# Recognition of a DUF5615 family PIN-like protein by a minibinder

A tryptophan, set in a helix beside a glutamate, is the most distinctive residue of this site on the DUF5615 family PIN-like protein from Truepera sp. Nearby lie a patch of aliphatic side chains, a short strand and an acidic chain end. A 93-residue minibinder meets this surface with two helices. All structures described here, and all gains, losses and ties in binding, are computed estimates rather than measurements.

Target sequence: MKFLTDEHIPPALLRGLLRERPKLDIAEVRKAGLVGKPDPLILERAAAEGRILITRDVSTMPDYAYARVKAGLPMPGVFIWRRKASIGEVLASLLLITAVSQEEEWDQQVIYVPLD

Starting binder: QNLDDIIEFIKEQLKVVKKAKKPHFKVIKIWAKEWNKFLEENKDDDSEEAQEEDQEYKEKLRKPLAPLRVLMNHENRLKEMLKEAKERRKQQQ

The two are predicted to dock like this:
């Protein structure tokens, strides 16, 4: 399963994921030169690389993701960090998802983590 | 078609979807708790028996996850449609 994380995802989440799932392919907006880029460009990069986007942007990213879906454009998936969720809750939810689901099950979908 | 009627319809569909998610999420919560307990108690156990038990927990989790994922996707699309309908109504005022 391939991810792109935005610049607001704490490095501790990435370390926790890779400790338990060392085969995960995680790219970072910060390391890809995408800091400060508009949400549509971040989504386009995620789609071009076949990556599910993990983001803390609860407010605007869902709108842009659904706009891609409505336009028939590729959107491998977006996982939104719920505003009040702890890193432990999000990590547990992502570890469950990666252990028991396939990447393509999330195609064209915006979901919120932790699951509820 | 009246925007108020559309908004009310979407709200009713959201109630239906939220109710439909509950049994699947309840099963996930139960087995996720048991699975995490198993993982903690069997940390560093690489035996074939531990691997088989791990796969049994994963299968118990996969079963309710599939319908939950479908329902979550439907719920989130309904929420987006509701947001759009409310914004259109606001702009007409």
């Amino acid at each position: 399963m391939k991810f792109l994380t935005d610049e607001h995802i704490p490095p501790a989440l990435l370390r926790g994921l890779l400790r338990e799932r060392p085969k995960l392919d995680i790219a970072e907006v910060r390391k890809a030169g995408l800091v400060g880029k508009p949400d549509p460009l971040i989504l386009e990069r995620a789609a071009a690389e076949g990556r599910i986007l993990i983001t803390r942007d609860v407010s605007t990213m869902p709108d842009y993701a659904y706009a891609r879906v409505k336009a028939g454009l590729p959107m491998p998936g977006v996982f939104i960090w719920r505003r009040k969720a702890s890193i432990g809750e999000v990590l547990a939810s992502l570890l469950l998802i990666t252990a028991v689901s396939q990447e393509e099950e999330w195609d064209q979908q915006v979901i919120y983590v932790p699951l509820d | 078609q009246n925007l108020d009627d559309i908004i009310e319809f979407i709200k009713e569909q959201l109630k239906v979807v939220k109710k439909a998610k509950k049994p699947h999420f309840k099963v996930i919560k139960i087995w996720a708790k048991e699975w995490n307990k198993f993982l903690e108690e069997n940390k560093d156990d690489d035996s074939e028996e531990a691997q088989e038990e791990d796969q049994e927990y994963k299968e118990k989790l996969r079963k309710p996850l599939a319908p939950l994922r479908v329902l979550m996707n439907h719920e989130n699309r309904l929420k987006e449609m509701l947001k759009e309908a409310k914004e259109r109504r606001k702009q007409q005022q």

In the starting model, the binder's first helix reaches target L96, A99, L115 and D116. Its second runs from target V100, past W106 and the strand from Q109 to Y112, to D63 and Y66. Each trial makes substitutions in the parent sequence, the best binder found up to that point, and is judged against it.

Trial 1. When R62A, R69S and K83Q are introduced, the predicted complex is much weaker. In the parent, R62 rests on target V100, R69 lies against target W106 while pairing with E105, and K83 pairs with target D63. The variant cannot be placed reliably, but removing two salt bridges from an acidic surface is a plausible cause.

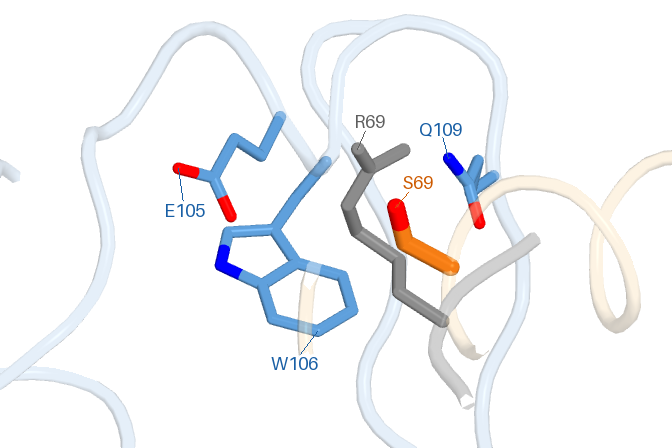
R69S is shown near target E105, W106 and Q109, with the old side chain in gray, the new one in orange and target residues in blue. In every panel, a dashed line is a polar contact in that particular model; the text follows the consensus of the predictions, so the two can differ.

Trial 2. Modeling suggests that, upon K58E and L65F, the binder loses much of its affinity. K58 originally touches target V100, and L65 touches target W106. No dependable pose emerges, so the charge reversal and the bulkier ring both remain suspects.

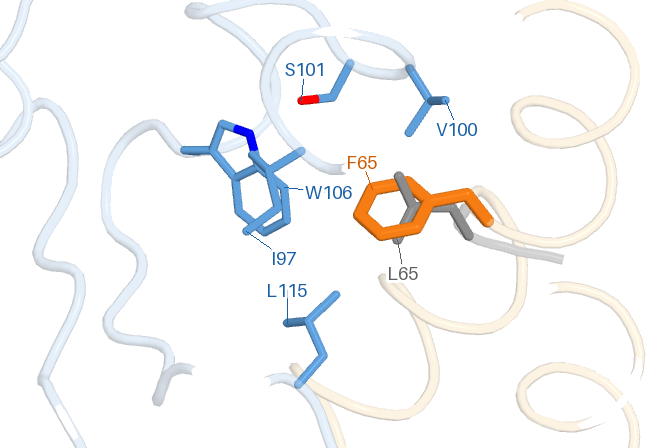
L65F is shown with target V100, S101, W106 and L115.

Trial 3. The N76A, E80H variant's predicted affinity is higher than that of the parent sequence. E80 holds a negative charge close to target D63, whereas H80 hydrogen-bonds to that aspartate and keeps the contact with Y66. A76 gives up the asparagine's hydrogen bond to the target V110 backbone but nestles against V110 and Y112. Binder M72 also reaches target I111, and K83 bonds to the target S59 backbone. Relief of repulsion and a closer fit may both contribute, and both substitutions are carried forward.

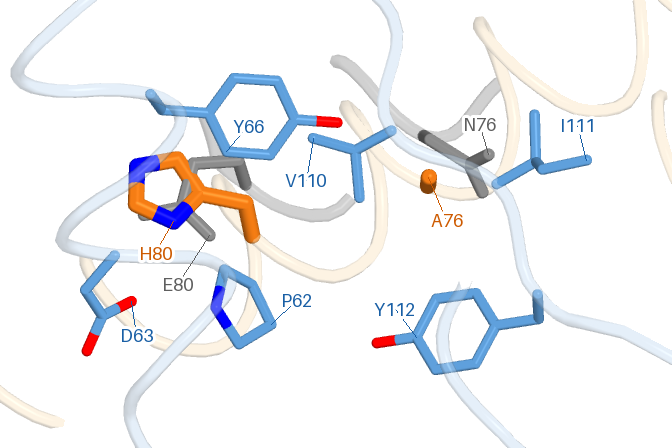
N76A and E80H are shown with target D63, Y66, V110 and Y112.

Trial 4. Binding after K58E, E75D and K83V is predicted to be far weaker, and the binder finds no well-defined position. Valine cannot reproduce the bonds of K83 to target D63 and S59. Meanwhile, E75D keeps a negative charge that the parent holds near target D116, and K58E adds another where the binder meets target V100.

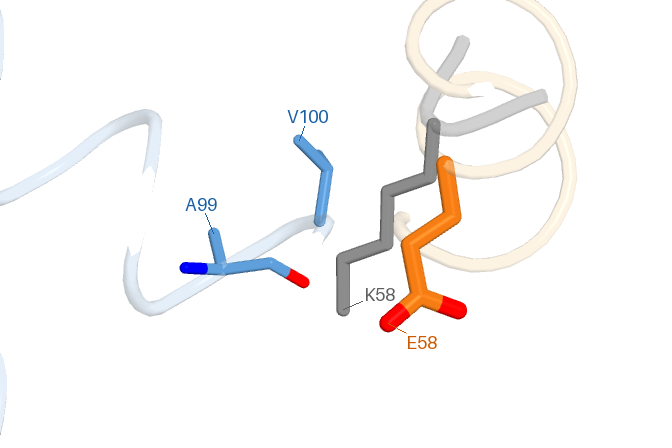
K58E, laid onto the parent's pose, is shown with target A99 and V100.

Trial 5. With F25Y and M72F in place, the modeled complex is much weaker. The new rings keep the old partners: target L115 and D116 for Y25, and target I111 and L115 for F72. However, binder K21 loses its salt bridge to target D116, and binder W35 leaves target L96. The added bulk may nudge the first helix out of position.

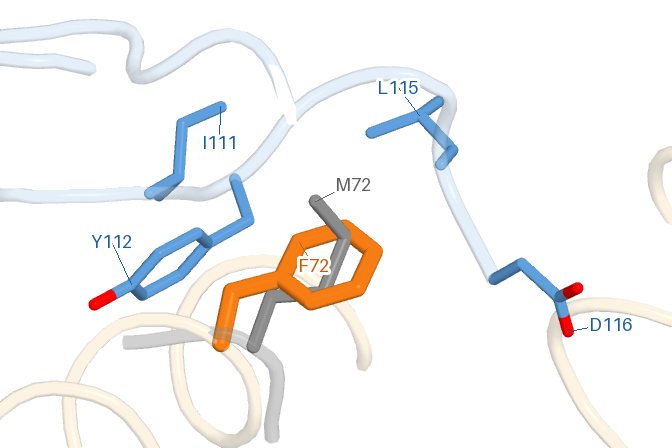
M72F is shown with target I111, Y112, L115 and D116.

Trial 6. Upon L61Y, R69S and K83Q, modeling points to a large loss of affinity. The salt bridges to target E105 and D63 are again given up, and a large phenol replaces the leucine that sits on target L96 and V100. Without a trustworthy structure, these possible costs cannot be separated.

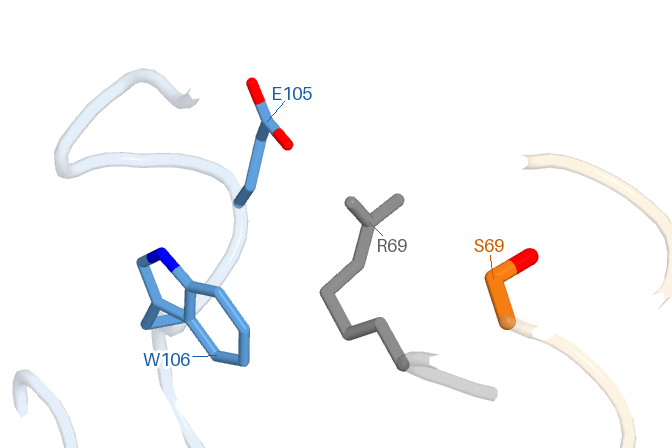
R69S, laid onto the parent's pose, is shown with target E105 and W106.

Trial 7. The K21N, R77M variant has a lower computed affinity than the parent. M77 preserves both the packing and the backbone hydrogen bond that R77 makes with target Y66. N21, short and neutral, makes no lasting contact where the lysine pairs with target D116. That missing salt bridge is the likelier cost, even though the lysine also lies near the like charge of target R82.

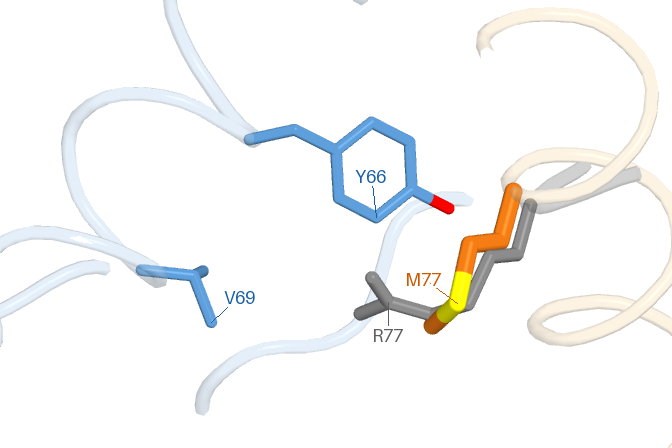
R77M is shown with target Y66 and V69.

Trial 8. Predicted binding after L61Y, E75S and H80Y is far weaker, with no convincing arrangement of the two chains. Serine removes an acid from the vicinity of target D116, which should help electrostatically. The tyrosines may outweigh this by crowding target L96 and V100 at one end of the helix and target D63 and Y66 at the other.

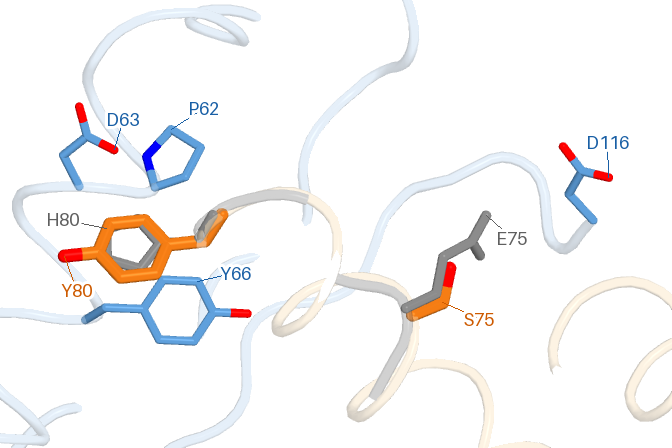
H80Y and E75S are shown with target D63, Y66 and D116.

Trial 9. When P64Q and N73H are introduced, the predicted strength of the complex is about the same. Neither proline nor glutamine at position 64 holds the target. H73 still lies against target Q109 but lacks the asparagine's hydrogen bond to it, which suggests that this bond is dispensable. The parent sequence is retained.

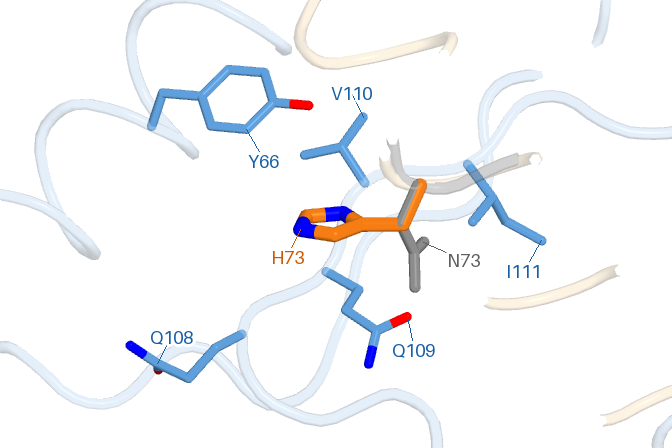
N73H is shown with target Q108, Q109, V110 and I111.

Trial 10. Modeling indicates that, upon I28F, L65A and A76I, affinity falls sharply. In the parent, I28 only grazes target L96, L65 brushes target V100, S101 and L115, and A76 sits against the target strand. The variant's pose is too uncertain to interpret, though it enlarges two of these side chains and trims the third, any of which could spoil the fit.

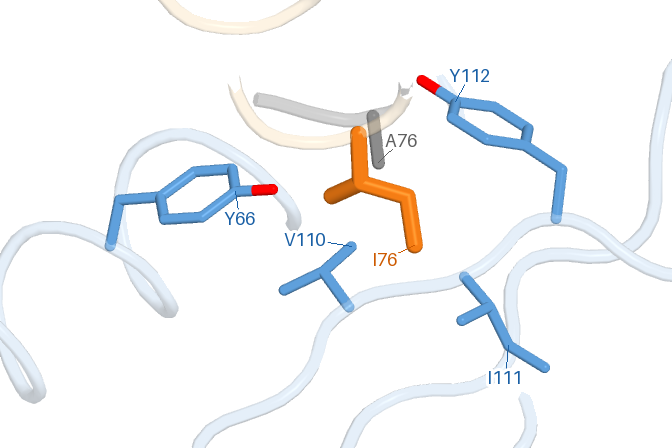
A76I, laid onto the parent's pose, is shown with target Y66, V110, I111 and Y112.

Trial 11. Compared with the parent, the I28L, M72L, N73V variant has a higher predicted affinity. Leucine branches farther from the backbone than isoleucine, and L28 now rests properly on target L96. L72 keeps target I111 while releasing L115, and V73 lies against target Q109 without a hydrogen bond. Binder K21 draws closer to target D116, and the A76 backbone bonds to target Y66. Modest aliphatic side chains appear to seat the helices better, although none is tested alone. All three join the parent sequence.

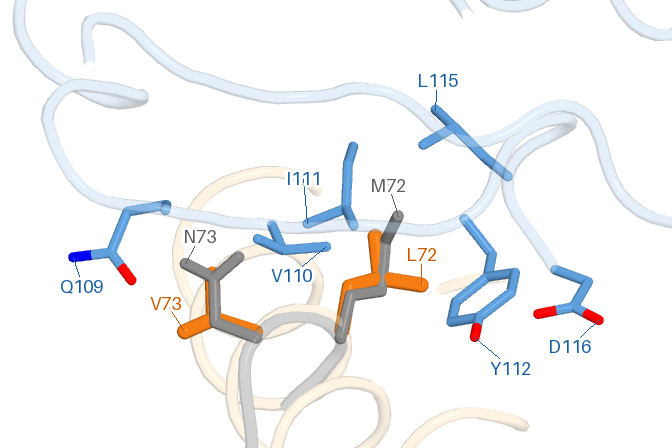
M72L and N73V are shown with target Q109, I111, Y112 and L115.

Trial 12. Binding after R62I, L65D and E75A is expected to be much weaker, and no reliable complex is obtained. In this parent, R62 both covers target V100 and hydrogen-bonds to its backbone, a bond the isoleucine side chain cannot make. D65 also puts a charge beside nonpolar target V100 and L115. Either could outweigh the removal of an acid near target D116.

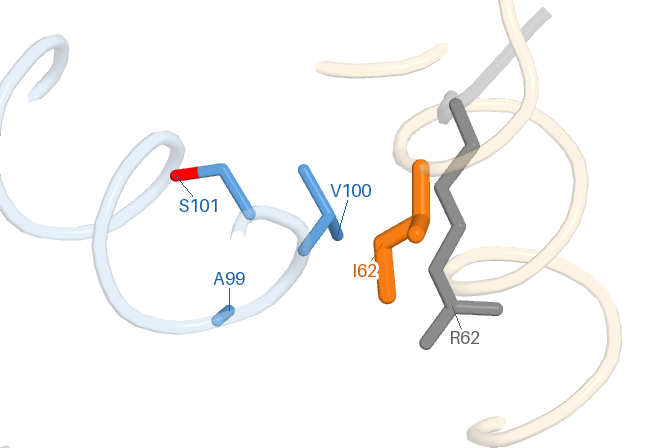
R62I, laid onto the parent's pose, is shown with target A99, V100 and S101.

Trial 13. When F25Y, R62A and K79M are introduced, the computed complex is far weaker. A62 loses the hydrogen bond and hardly reaches target V100, while M79 keeps the lysine's contact with target Y112. Y25 still meets target L115 and D116, but binder K21 loses its hold on D116 and bonds to the L115 backbone instead. That salt bridge also breaks in trial 5, so the shared tyrosine hydroxyl may be the disturbance.

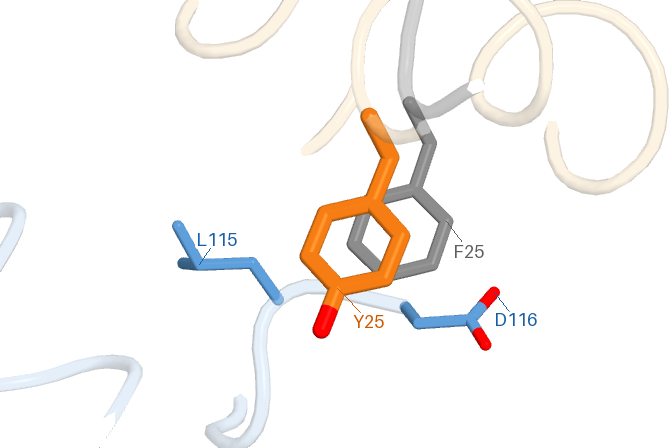
F25Y is shown with target L115 and D116.

Trial 14. Modeling suggests that L28F and R62L cost the binder much of its affinity. F28 touches target L115 as well as L96, but binder L61 loses its own contact with L96, as though displaced by the ring. L62 makes only glancing contact with target V100 and no hydrogen bond. Hydrophobicity alone seems a poor replacement for the reach of arginine.

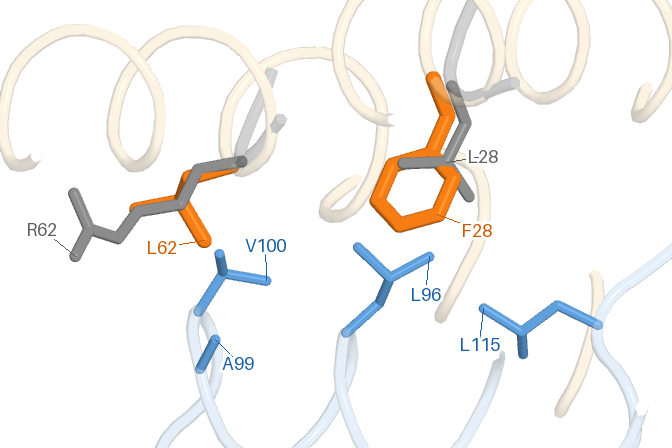
L28F and R62L are shown with target L96, A99, V100 and L115.

Trial 15. The L61E, R62M, R77Y variant's predicted affinity is far below the parent's. Its binding mode is unresolved, leaving only chemical inference. E61 would press a carboxylate onto target L96 and V100, and M62 cannot supply the arginine's bond to the V100 backbone. The effect of a tyrosine beside target Y66 is unknown.

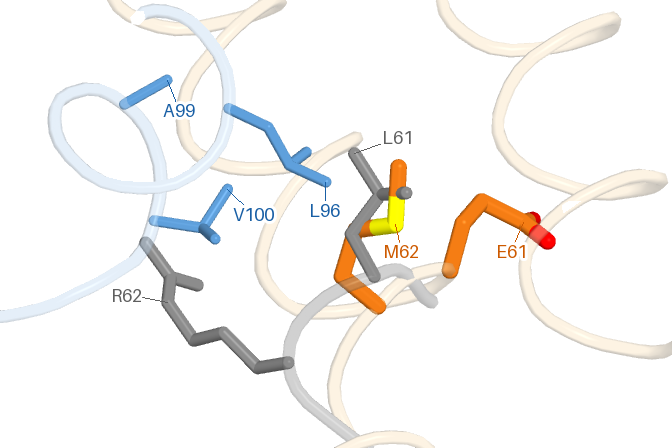
R62M and L61E, laid onto the parent's pose, are shown with target L96, A99 and V100.

Trial 16. Modeled binding after R62Y, V73L and K83R is much weaker. The binder shifts on the target, with L73 moving from target Q109 to E105 and W106. Y62 covers target L96 and V100 but lacks the backbone hydrogen bond, and binder W35 loses L96. R83 keeps the salt bridge to target D63 but not the bond to S59. The larger side chains apparently find new contacts at the expense of the original alignment.

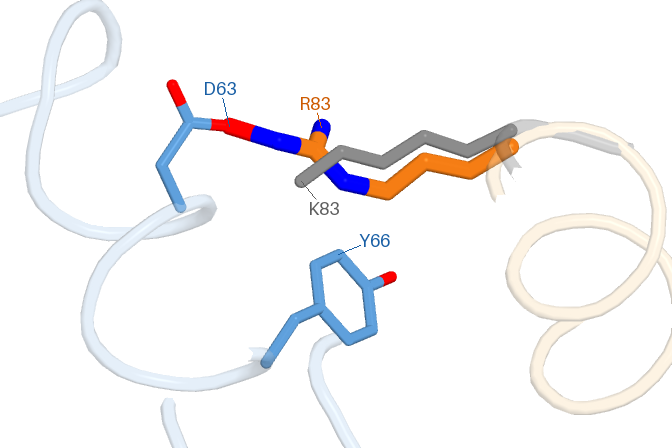
K83R is shown with target D63 and Y66, with the old binder laid onto the new pose.

Trial 17. When A76I and K79E are introduced, the predicted complex is weaker. Several contacts look favorable: I76 adds target I111 to V110 and Y112, E79 hydrogen-bonds to target Y112, and binder E75 pairs with target R82. Against this, the backbone bond from position 76 to target Y66 disappears, and binder E84 approaches the like charge of target D63. Isoleucine may prop the helix away, but the contacts do not settle the cause.

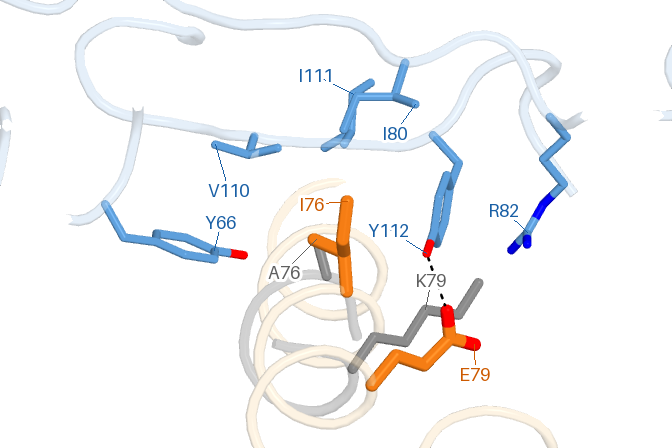
A76I and K79E are shown with target Y66, R82, V110, I111 and Y112.

Trial 18. Upon R69Y, V73Q and K79E, the binder is modeled to lose a great deal of affinity. Y69 stays on target E105 and W106 but offers a neutral hydrogen bond in place of the salt bridge. Q73 remains against target Q109, while E79 almost leaves target Y112. Binder K21 also loosens on target D116. Since the loss exceeds that in trial 17, which shares K79E, the missing charge at position 69 is a reasonable suspect.

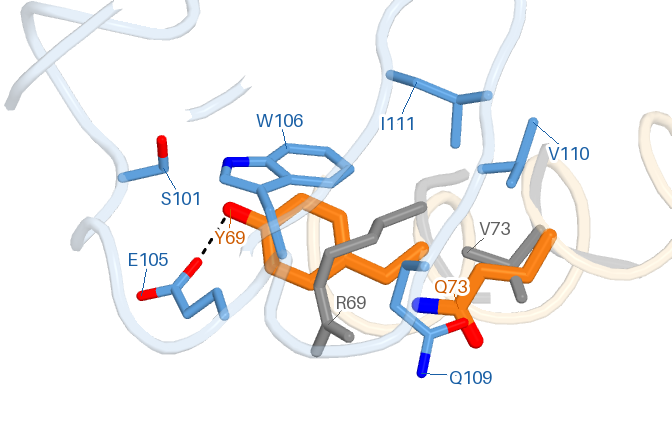
R69Y and V73Q are shown with target E105, W106 and Q109.

Trial 19. The R69I, A76W variant's computed affinity is far lower than that of the parent sequence. I69 keeps target W106 but abandons E105, which pairs with binder R62 instead, and R62 no longer covers target V100. W76 touches target Y66 and V110 but loses Y112 and the backbone bond, while binder L72 leaves target I111. The indole seems too large to let the helix lie along the strand.

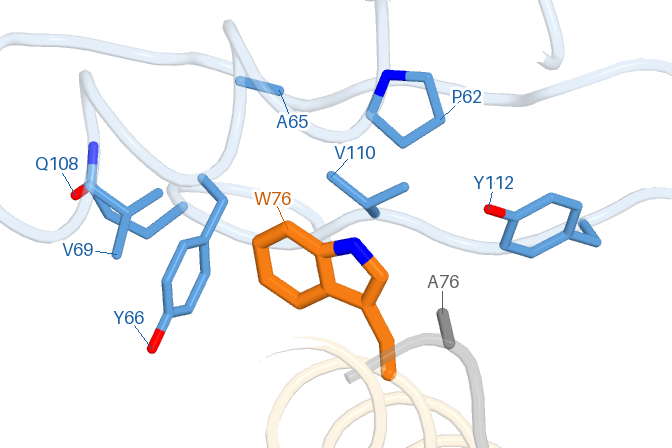
A76W is shown with target Y66, V110 and Y112.

The best design overall is that of trial 11, which carries I28L, M72L, N73V, N76A and E80H. It is predicted to bind far more strongly than the starting binder, and its interface is modeled with confidence.

Final binder: QNLDDIIEFIKEQLKVVKKAKKPHFKVLKIWAKEWNKFLEENKDDDSEEAQEEDQEYKEKLRKPLAPLRVLLVHEARLKHMLKEAKERRKQQQ

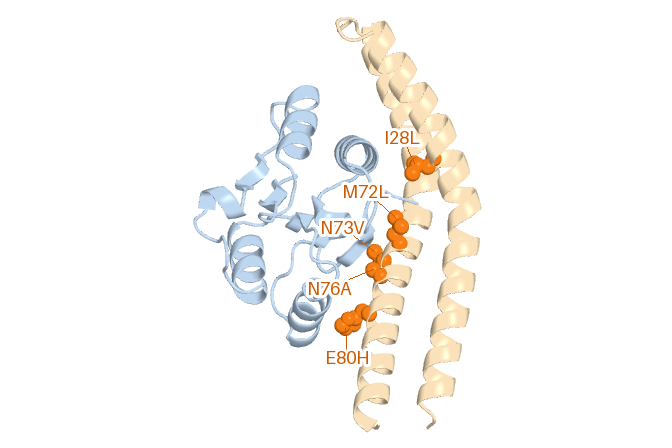
The whole final complex is shown with the target in pale blue, the binder in pale orange and the side chains that differ from the start as orange spheres.

Because substitutions are always tested in groups, each positional preference is an inference. The predictions favor long basic side chains at four binder positions: K21 for target D116, R69 for target E105 and W106, K83 for target D63, and R62 for the side chain and backbone of target V100. Position 80, which also faces target D63, appears better served by a hydrogen-bonding histidine than by an acid.

Between these polar anchors, the models favor nonpolar side chains that fit without crowding. Binder L28, W35 and L61 share the target patch formed by L96, A99 and V100, with K58 alongside, and binder F25 rests on target L115. Along the target strand, the preferred binder residues are leucine at 72, valine at 73 and a small alanine at 76. The predictions argue against removing the basic anchors, placing acids at 58, 61 or 65, and adding bulk at 25, 28, 61, 72 or 76, where a new contact often comes at a neighbor's expense.